A glutamate juts from a helix of the target, a DUF4375 domain-containing protein from a Gammaproteobacteria bacterium. Around it lie exposed hydrophobic side chains and a short loop rich in serine and aspartate, and together they form the site for a designed nanobody. Every structure and binding effect described here is computed: plausible, but never measured.

The target sequence: MCAGGAFPATVGGRSKSSLAGKETPVDAALARALVEALQAEVNNGGFEQFFFNSAGDRTRETIEALSAIGAPHTASIVGRAAAKFPGGLPPEDRFARQRLLLDRVSPDSDAFSEEDAAFLEHREDLEALVSKYAG

The starting nanobody: QVQLVESGGGLVQAGGSLRLSCVVSGSSSSFLMMGWYRQAPGKQRELVAAIELNDGSFYVDSVKGRFTISKDNAKKTVYLQMNSLKPEDTADYFCNLRPGGLHSTNVWGQGTQVTVSS

This is the structural model for those sequences.
Amino acid sequence: MCAGGAFPATVGGRSKSSLAGKETPVDAALARALVEALQAEVNNGGFEQFFFNSAGDRTRETIEALSAIGAPHTASIVGRAAAKFPGGLPPEDRFARQRLLLDRVSPDSDAFSEEDAAFLEHREDLEALVSKYAG
Amino acid sequence: QVQLVESGGGLVQAGGSLRLSCVVSGSSSSFLMMGWYRQAPGKQRELVAAIELNDGSFYVDSVKGRFTISKDNAKKTVYLQMNSLKPEDTADYFCNLRPGGLHSTNVWGQGTQVTVSS
């Protein structure tokens, strides 16, 4: 089951162009799309919004993209937020993830206060890192 | 300031129906969603149903097919229609509003008691 759901709605112009099937580098267009979606959601409504919306479908890939572009601090922030879900990672299935978020993870909308604050310090310049990675 | 007022709780026989209402008052901002939670004595509060601004709805498995969440934007009211009630539905029912956005805080109602007798 390599296709873990229907997620391309958040990836502008994406392509699964890995020819080797085992790739260390993240595709530059995919990395840009994942990082931009993360920024749009967290800057607007915090990690609760990110996990509620479609961008959260690809949380693992988003963490990988952040590491690949040279943003390990931000990758760590996203990882800590993700670890608050049972099993250590949010479900890829959006409705399952939304139910857990509302019921268990953040019923009072305060589960991610520390991660939101850390992300919004903007310690790493994600736009610059993505642009450099893409070429 | 947003406030939530629930009504419609009470005593009902098993198999019966109740309709809960949650009226939103005060100056409103946009919200991500509203919902109903319940808490039985000695138990953790749990989600029952939620409705998004754009009408998407969510239900826990134990109430699917029996409960319906809906809203009336003109009346600023969210409803929970509860059919085929069971004794295990006995709980305090709380309305919840999630405004969304950074630094926002959920708003909770005071609760309305539902008691389902055998």

Residues are numbered sequentially along each chain, not by an antibody scheme. Each mutant is compared with the reference, meaning the best design so far.

In the starting model, the binder's CDR3 loop sends R98 to that glutamate, target E48, and lays N106 along the target loop spanning S106 to D110. CDR1 and CDR2 gather around target F52, while the framework reaches target R99, L102 and D103. Both chains happen to have a leucine at position 102.

The first mutant combines R98Y and L102F in CDR3, and is predicted to destabilize the complex greatly. Binder R98 has a salt bridge to target E48, and binder L102 rests against target N44, G45 and L120. Tyrosine removes the charge and phenylalanine adds bulk. The mutant has no dependable position on the target, and either mutation could be responsible.

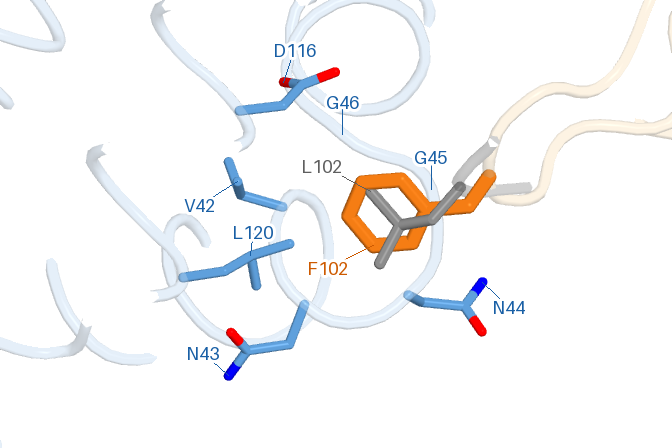
Binder L102F near target N44, G45 and L120, with the old side chain in gray, the new one in orange and target residues in blue. In every panel, a dashed line is a polar contact in that particular model; only those that persist from model to model count as bonds in the text.

S104N, also in CDR3, scores below the reference. The serine only grazes target S109, yet with the larger asparagine the binding arrangement becomes uncertain. So slight a contact does not explain the loss.

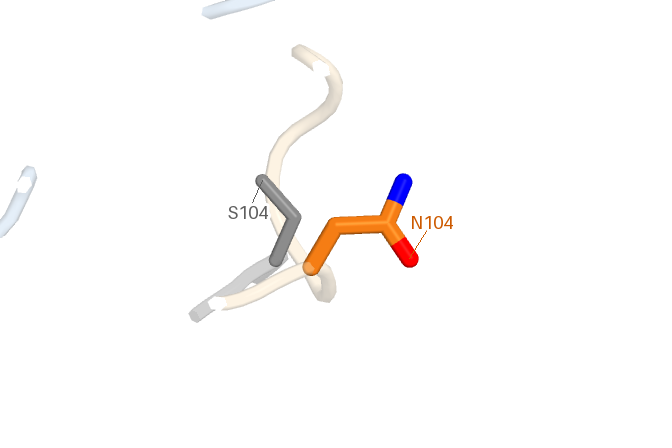
Binder S104N, with no target residue close enough to be drawn.

L102I in the binder comes out far behind in the prediction. Isoleucine is as large and hydrophobic as leucine but branches closer to the backbone, which may suit neither the loop nor the surface at target N44, G45 and L120. No reliable model of the mutant complex is available to confirm this.

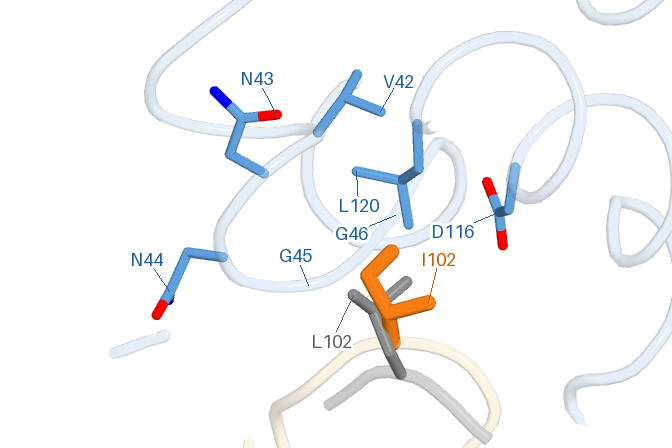
Binder L102I beside target N44, G45, D116 and L120.

Pairing Y59A in CDR2 with G101P in CDR3 is strongly disfavored by the calculation. Binder Y59 just brushes target R99, G101 does the same to target N44 and G45, and the mutant cannot be placed with confidence. Losing an aromatic ring or stiffening a flexible backbone could each change the nanobody's own shape.

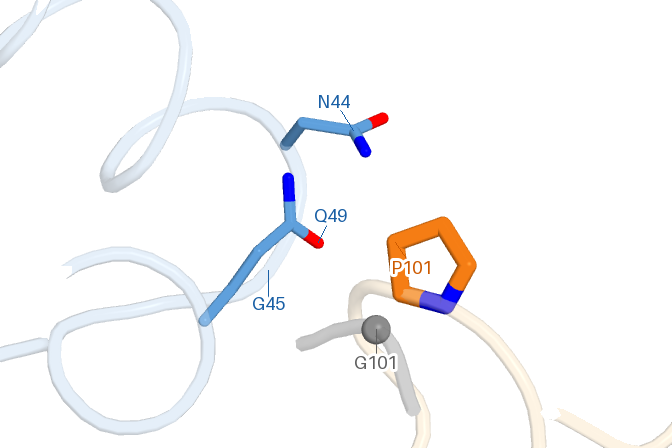
Binder G101P laid onto the reference pose, near target N44, G45 and Q49.

R98P scores far below the reference. Besides pairing with target E48, the arginine lies against target L102 and hydrogen-bonds to target S109 and the backbone of S106 and P107. Proline has neither the reach nor the donors to do this, which probably explains why no convincing complex emerges.

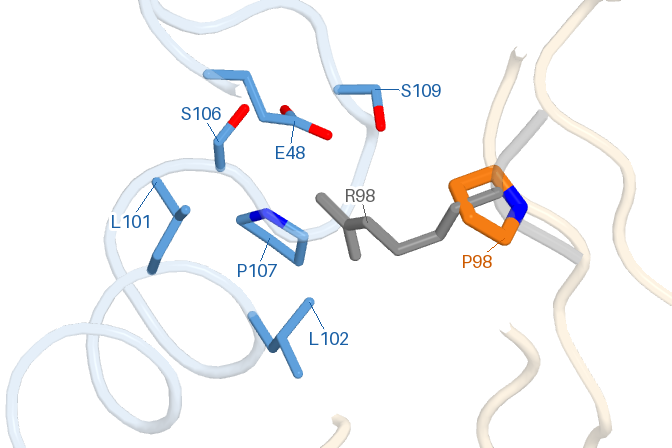
Binder R98P superimposed on the reference pose, with target E48, L102, S106, P107 and S109.

With G101L, the prediction is a large destabilization. The glycine sits at the fringe of target N44 and G45, and the leucine version finds no clear binding position. There may be little room for a side chain, or CDR3 may need a bend that glycine makes easily. Both ideas also fit the mutant containing G101P.

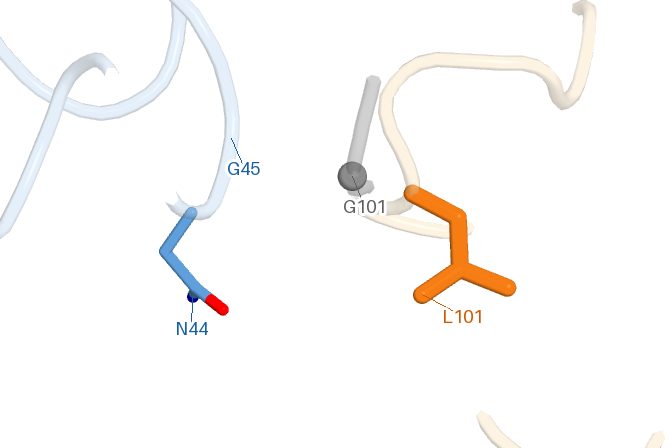
Binder G101L laid onto the reference pose, next to target N44 and G45.

R98Q falls far behind in the prediction. Glutamine can donate hydrogen bonds, but it is neutral and shorter than arginine, and the mutant's placement is unreliable. Polarity alone seems insufficient to link target E48 with the backbone of target S106 and P107.

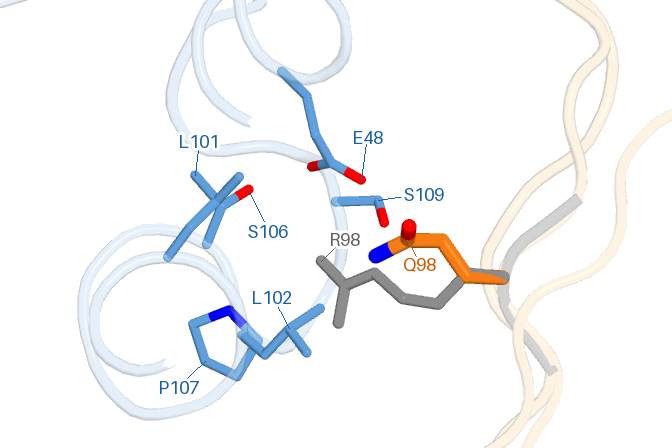
Binder R98Q overlaid on the reference pose, among target E48, S106, P107 and S109.

The calculation heavily disfavors N106Y, further along CDR3. The asparagine lies against target D108 and hydrogen-bonds to target S109 and the P107 backbone. With tyrosine there is no trustworthy pose, perhaps because the ring cannot fit so close to the target loop.

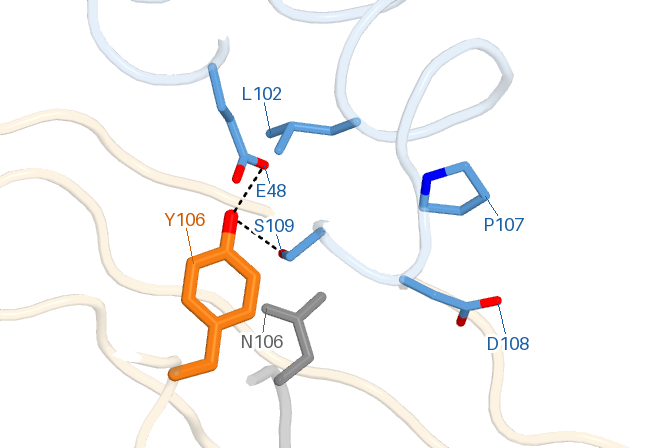
Binder N106Y with target E48, L102, P107, D108 and S109.

N106A, at the same position, is predicted to stabilize the complex greatly. Alanine gives up the asparagine's hydrogen bonds but still touches target D108, and now bonds to it backbone to backbone. Binder N96 picks up the target P107 backbone, while binder R98 trades its hydrogen bond with target S109 for packing. A small side chain apparently lets the main chains meet, which would also account for the tyrosine result. This mutant becomes the reference.

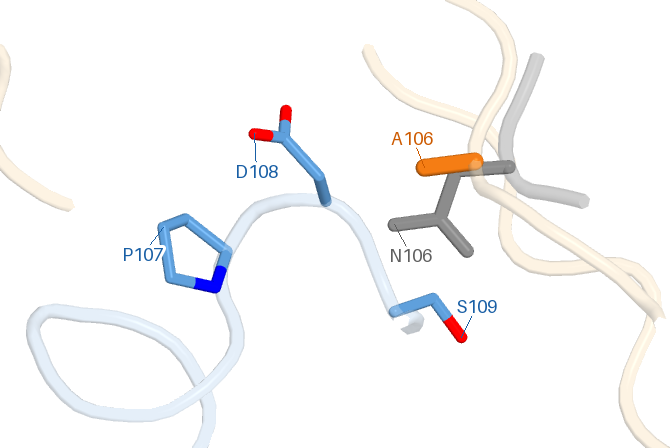
Binder N106A against target P107, D108 and S109.

In CDR2, E52W scores far below the new reference. Tryptophan leans on target F52 just as the glutamate does, but binder F58 leaves that ring and touches target R99, and binder N96 loses its bond to target P107. An aromatic partner for a phenylalanine looks attractive, yet here its bulk seems to displace existing contacts.

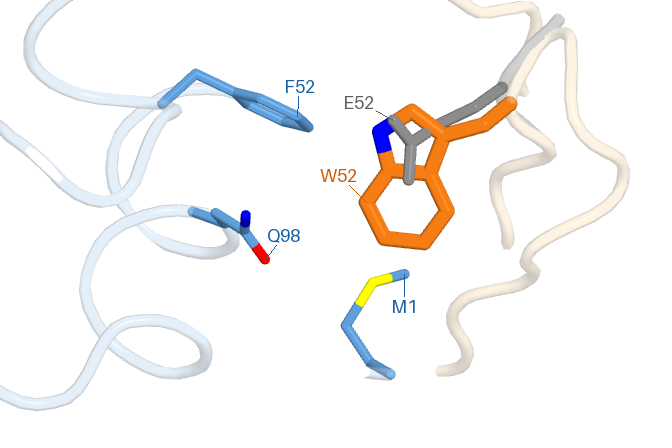
Binder E52W near target M1, F52 and Q98.

H103F in CDR3 comes out ahead in the prediction. The histidine has no lasting contact with the target, whereas phenylalanine settles onto target D116, A117 and L120. These share one face of a helix, where the alanine and leucine offer a nonpolar surface likely to suit the ring. Binder T105 also gains a hydrogen bond to target D110. H103F joins N106A in the reference.

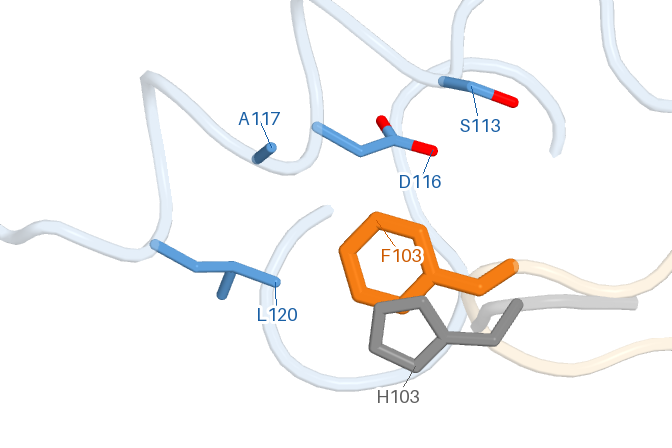
Binder H103F alongside target S113, D116, A117 and L120.

G100V is disfavored by the calculation. Neither glycine nor valine at this CDR3 position holds a contact with the target, so the interface offers no explanation. A branched side chain might restrict the shapes open to the loop.

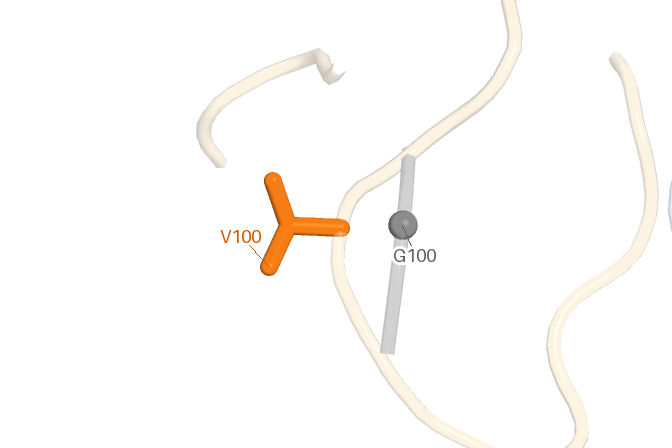
Binder G100V, with no target residue near enough to show.

R98K together with G100V is predicted to destabilize the complex by a wide margin. Lysine keeps the salt bridge to target E48 and the bonds to the target S106 and P107 backbone, and hydrogen-bonds to target S109. The valine still has no steady partner, and binder T105 loses its hydrogen bonds to target D110 and the D108 backbone. The drop is larger than for G100V alone, suggesting that lysine adds a cost in this setting.

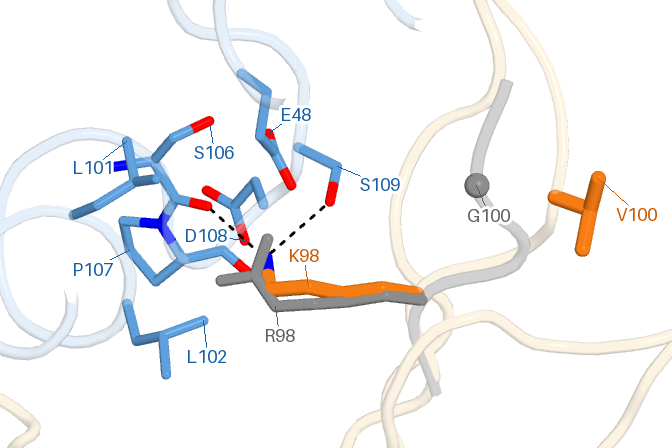
Binder R98K and G100V, with target E48, S106, P107 and S109.

The binder's L102V scores about level with the reference. Valine touches target G45, D116 and L120, as the leucine does in this design, so a smaller hydrophobic group appears sufficient. Binder T105 lets go of target D108 and D110, and binder Q44 of target R104, at no evident net cost. The reference keeps its leucine.

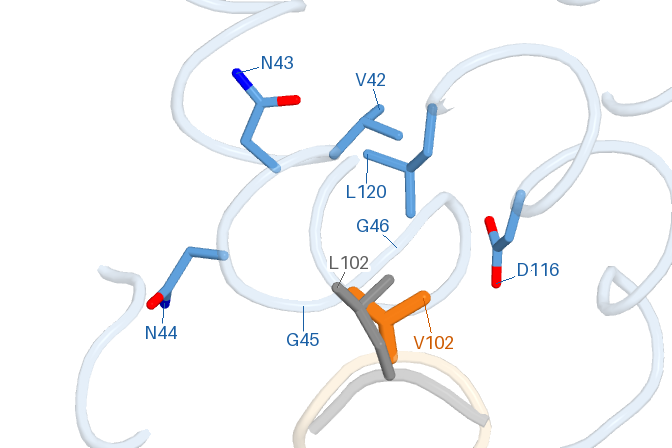
Binder L102V facing target G45, D116 and L120.

R98H comes out behind in the prediction. Histidine still nestles against target L102, P107 and S109 and bonds to the P107 backbone. However, the salt bridge to target E48 becomes a hydrogen bond, the bond to target S106 disappears, and packing shifts elsewhere. A shorter, mostly neutral side chain seems to do only part of arginine's job.

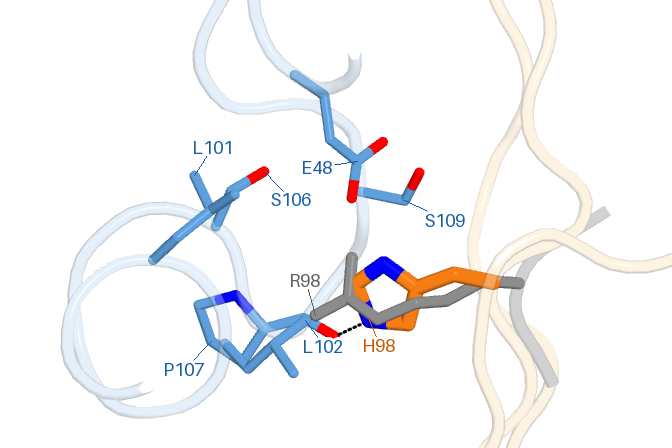
Binder R98H among target E48, L102, S106, P107 and S109.

F58I in CDR2, combined with R98K, is favored by the calculation. Isoleucine keeps the phenylalanine's contacts with target F52 and Q98 and exchanges target F95 for R99. Lysine again links target E48 to the target loop. Framework Y37 gains packing against target L102 and P107, while binder Q44, L102 and T105 lose contacts with target R104, G45 and D108, respectively. Lysine's earlier showing hints that isoleucine supplies the gain, but neither mutation is tested alone. Both enter the reference.

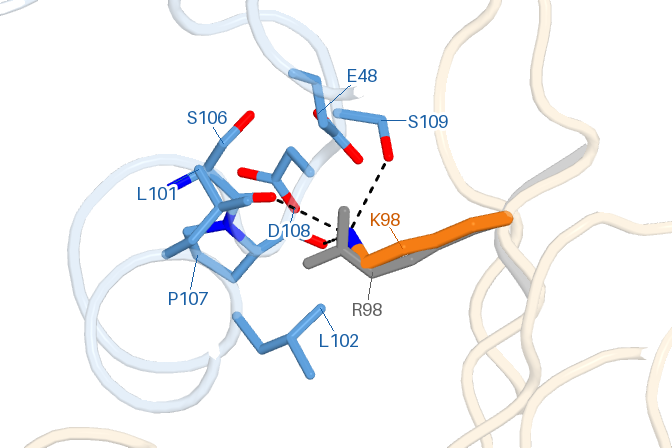
Binder R98K surrounded by target E48, L102, S106, P107 and S109.

I58K scores far below that reference. Lysine touches target F95 and hydrogen-bonds to target Q98, but abandons the isoleucine's packing on target F52 and R99. Binder Y37 also stops packing against target L102. A positive charge is probably a poor substitute for nonpolar cover between a phenylalanine and an arginine.

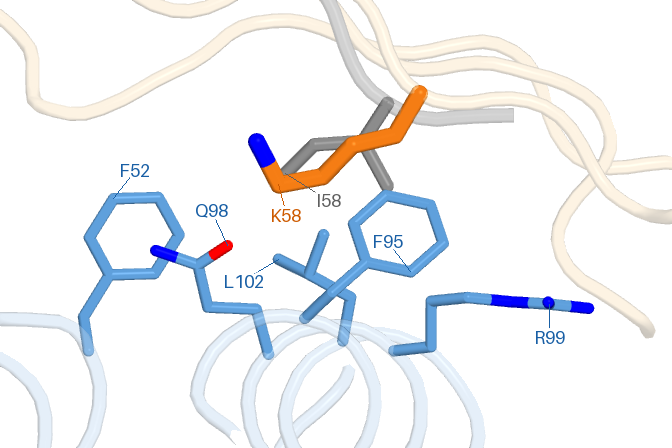
Binder I58K with target F52, F95, Q98, R99 and L102.

Made on the current reference, binder L102V leaves the predicted stability essentially unchanged. Valine retains the leucine's contacts with target D116 and L120 and adds target G45. The added contact brings no clear benefit, and leucine stays.

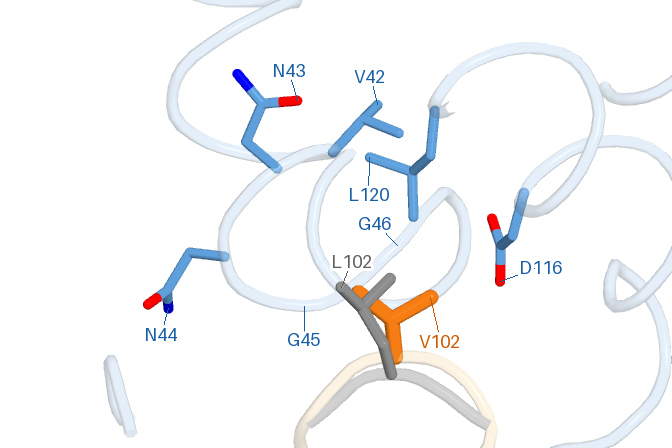
Binder L102V next to target N44, G45, D116 and L120.

The best design overall carries F58I, R98K, H103F and N106A. It comes out far ahead of the starting nanobody in the prediction, with a confidently modelled interface.

Its sequence: QVQLVESGGGLVQAGGSLRLSCVVSGSSSSFLMMGWYRQAPGKQRELVAAIELNDGSIYVDSVKGRFTISKDNAKKTVYLQMNSLKPEDTADYFCNLKPGGLFSTAVWGQGTQVTVSS

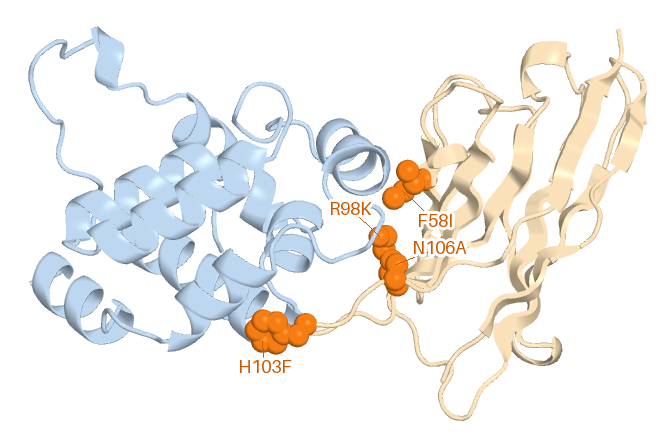
The whole final complex, with the target in pale blue, the binder in pale orange and side chains that differ from the start as orange spheres.

Against this target, the predictions favor a long, positive side chain at binder position 98, arginine or lysine depending on context, that can pair with target E48 while bonding to the backbone of target S106 and P107. They favor a small residue at binder 106, where alanine allows a backbone bond to target D108. Nonpolar groups cover the flanks: phenylalanine at binder 103 and leucine or valine at 102 meet the helix bearing target L120, and isoleucine at binder 58 meets target F52, Q98 and R99. The modelled interface also draws on untested framework positions, with binder Y37 and L47 on target L102, binder D61 paired with target R99, and binder W108 bonded to target D108.

The predictions argue against uncharged replacements at binder 98, tyrosine at 106, tryptophan at 52, lysine at 58 and isoleucine at 102. They also favor leaving the binder's G100, G101 and S104 as they are, since these small CDR3 residues appear to matter even though they have little or no contact with the target.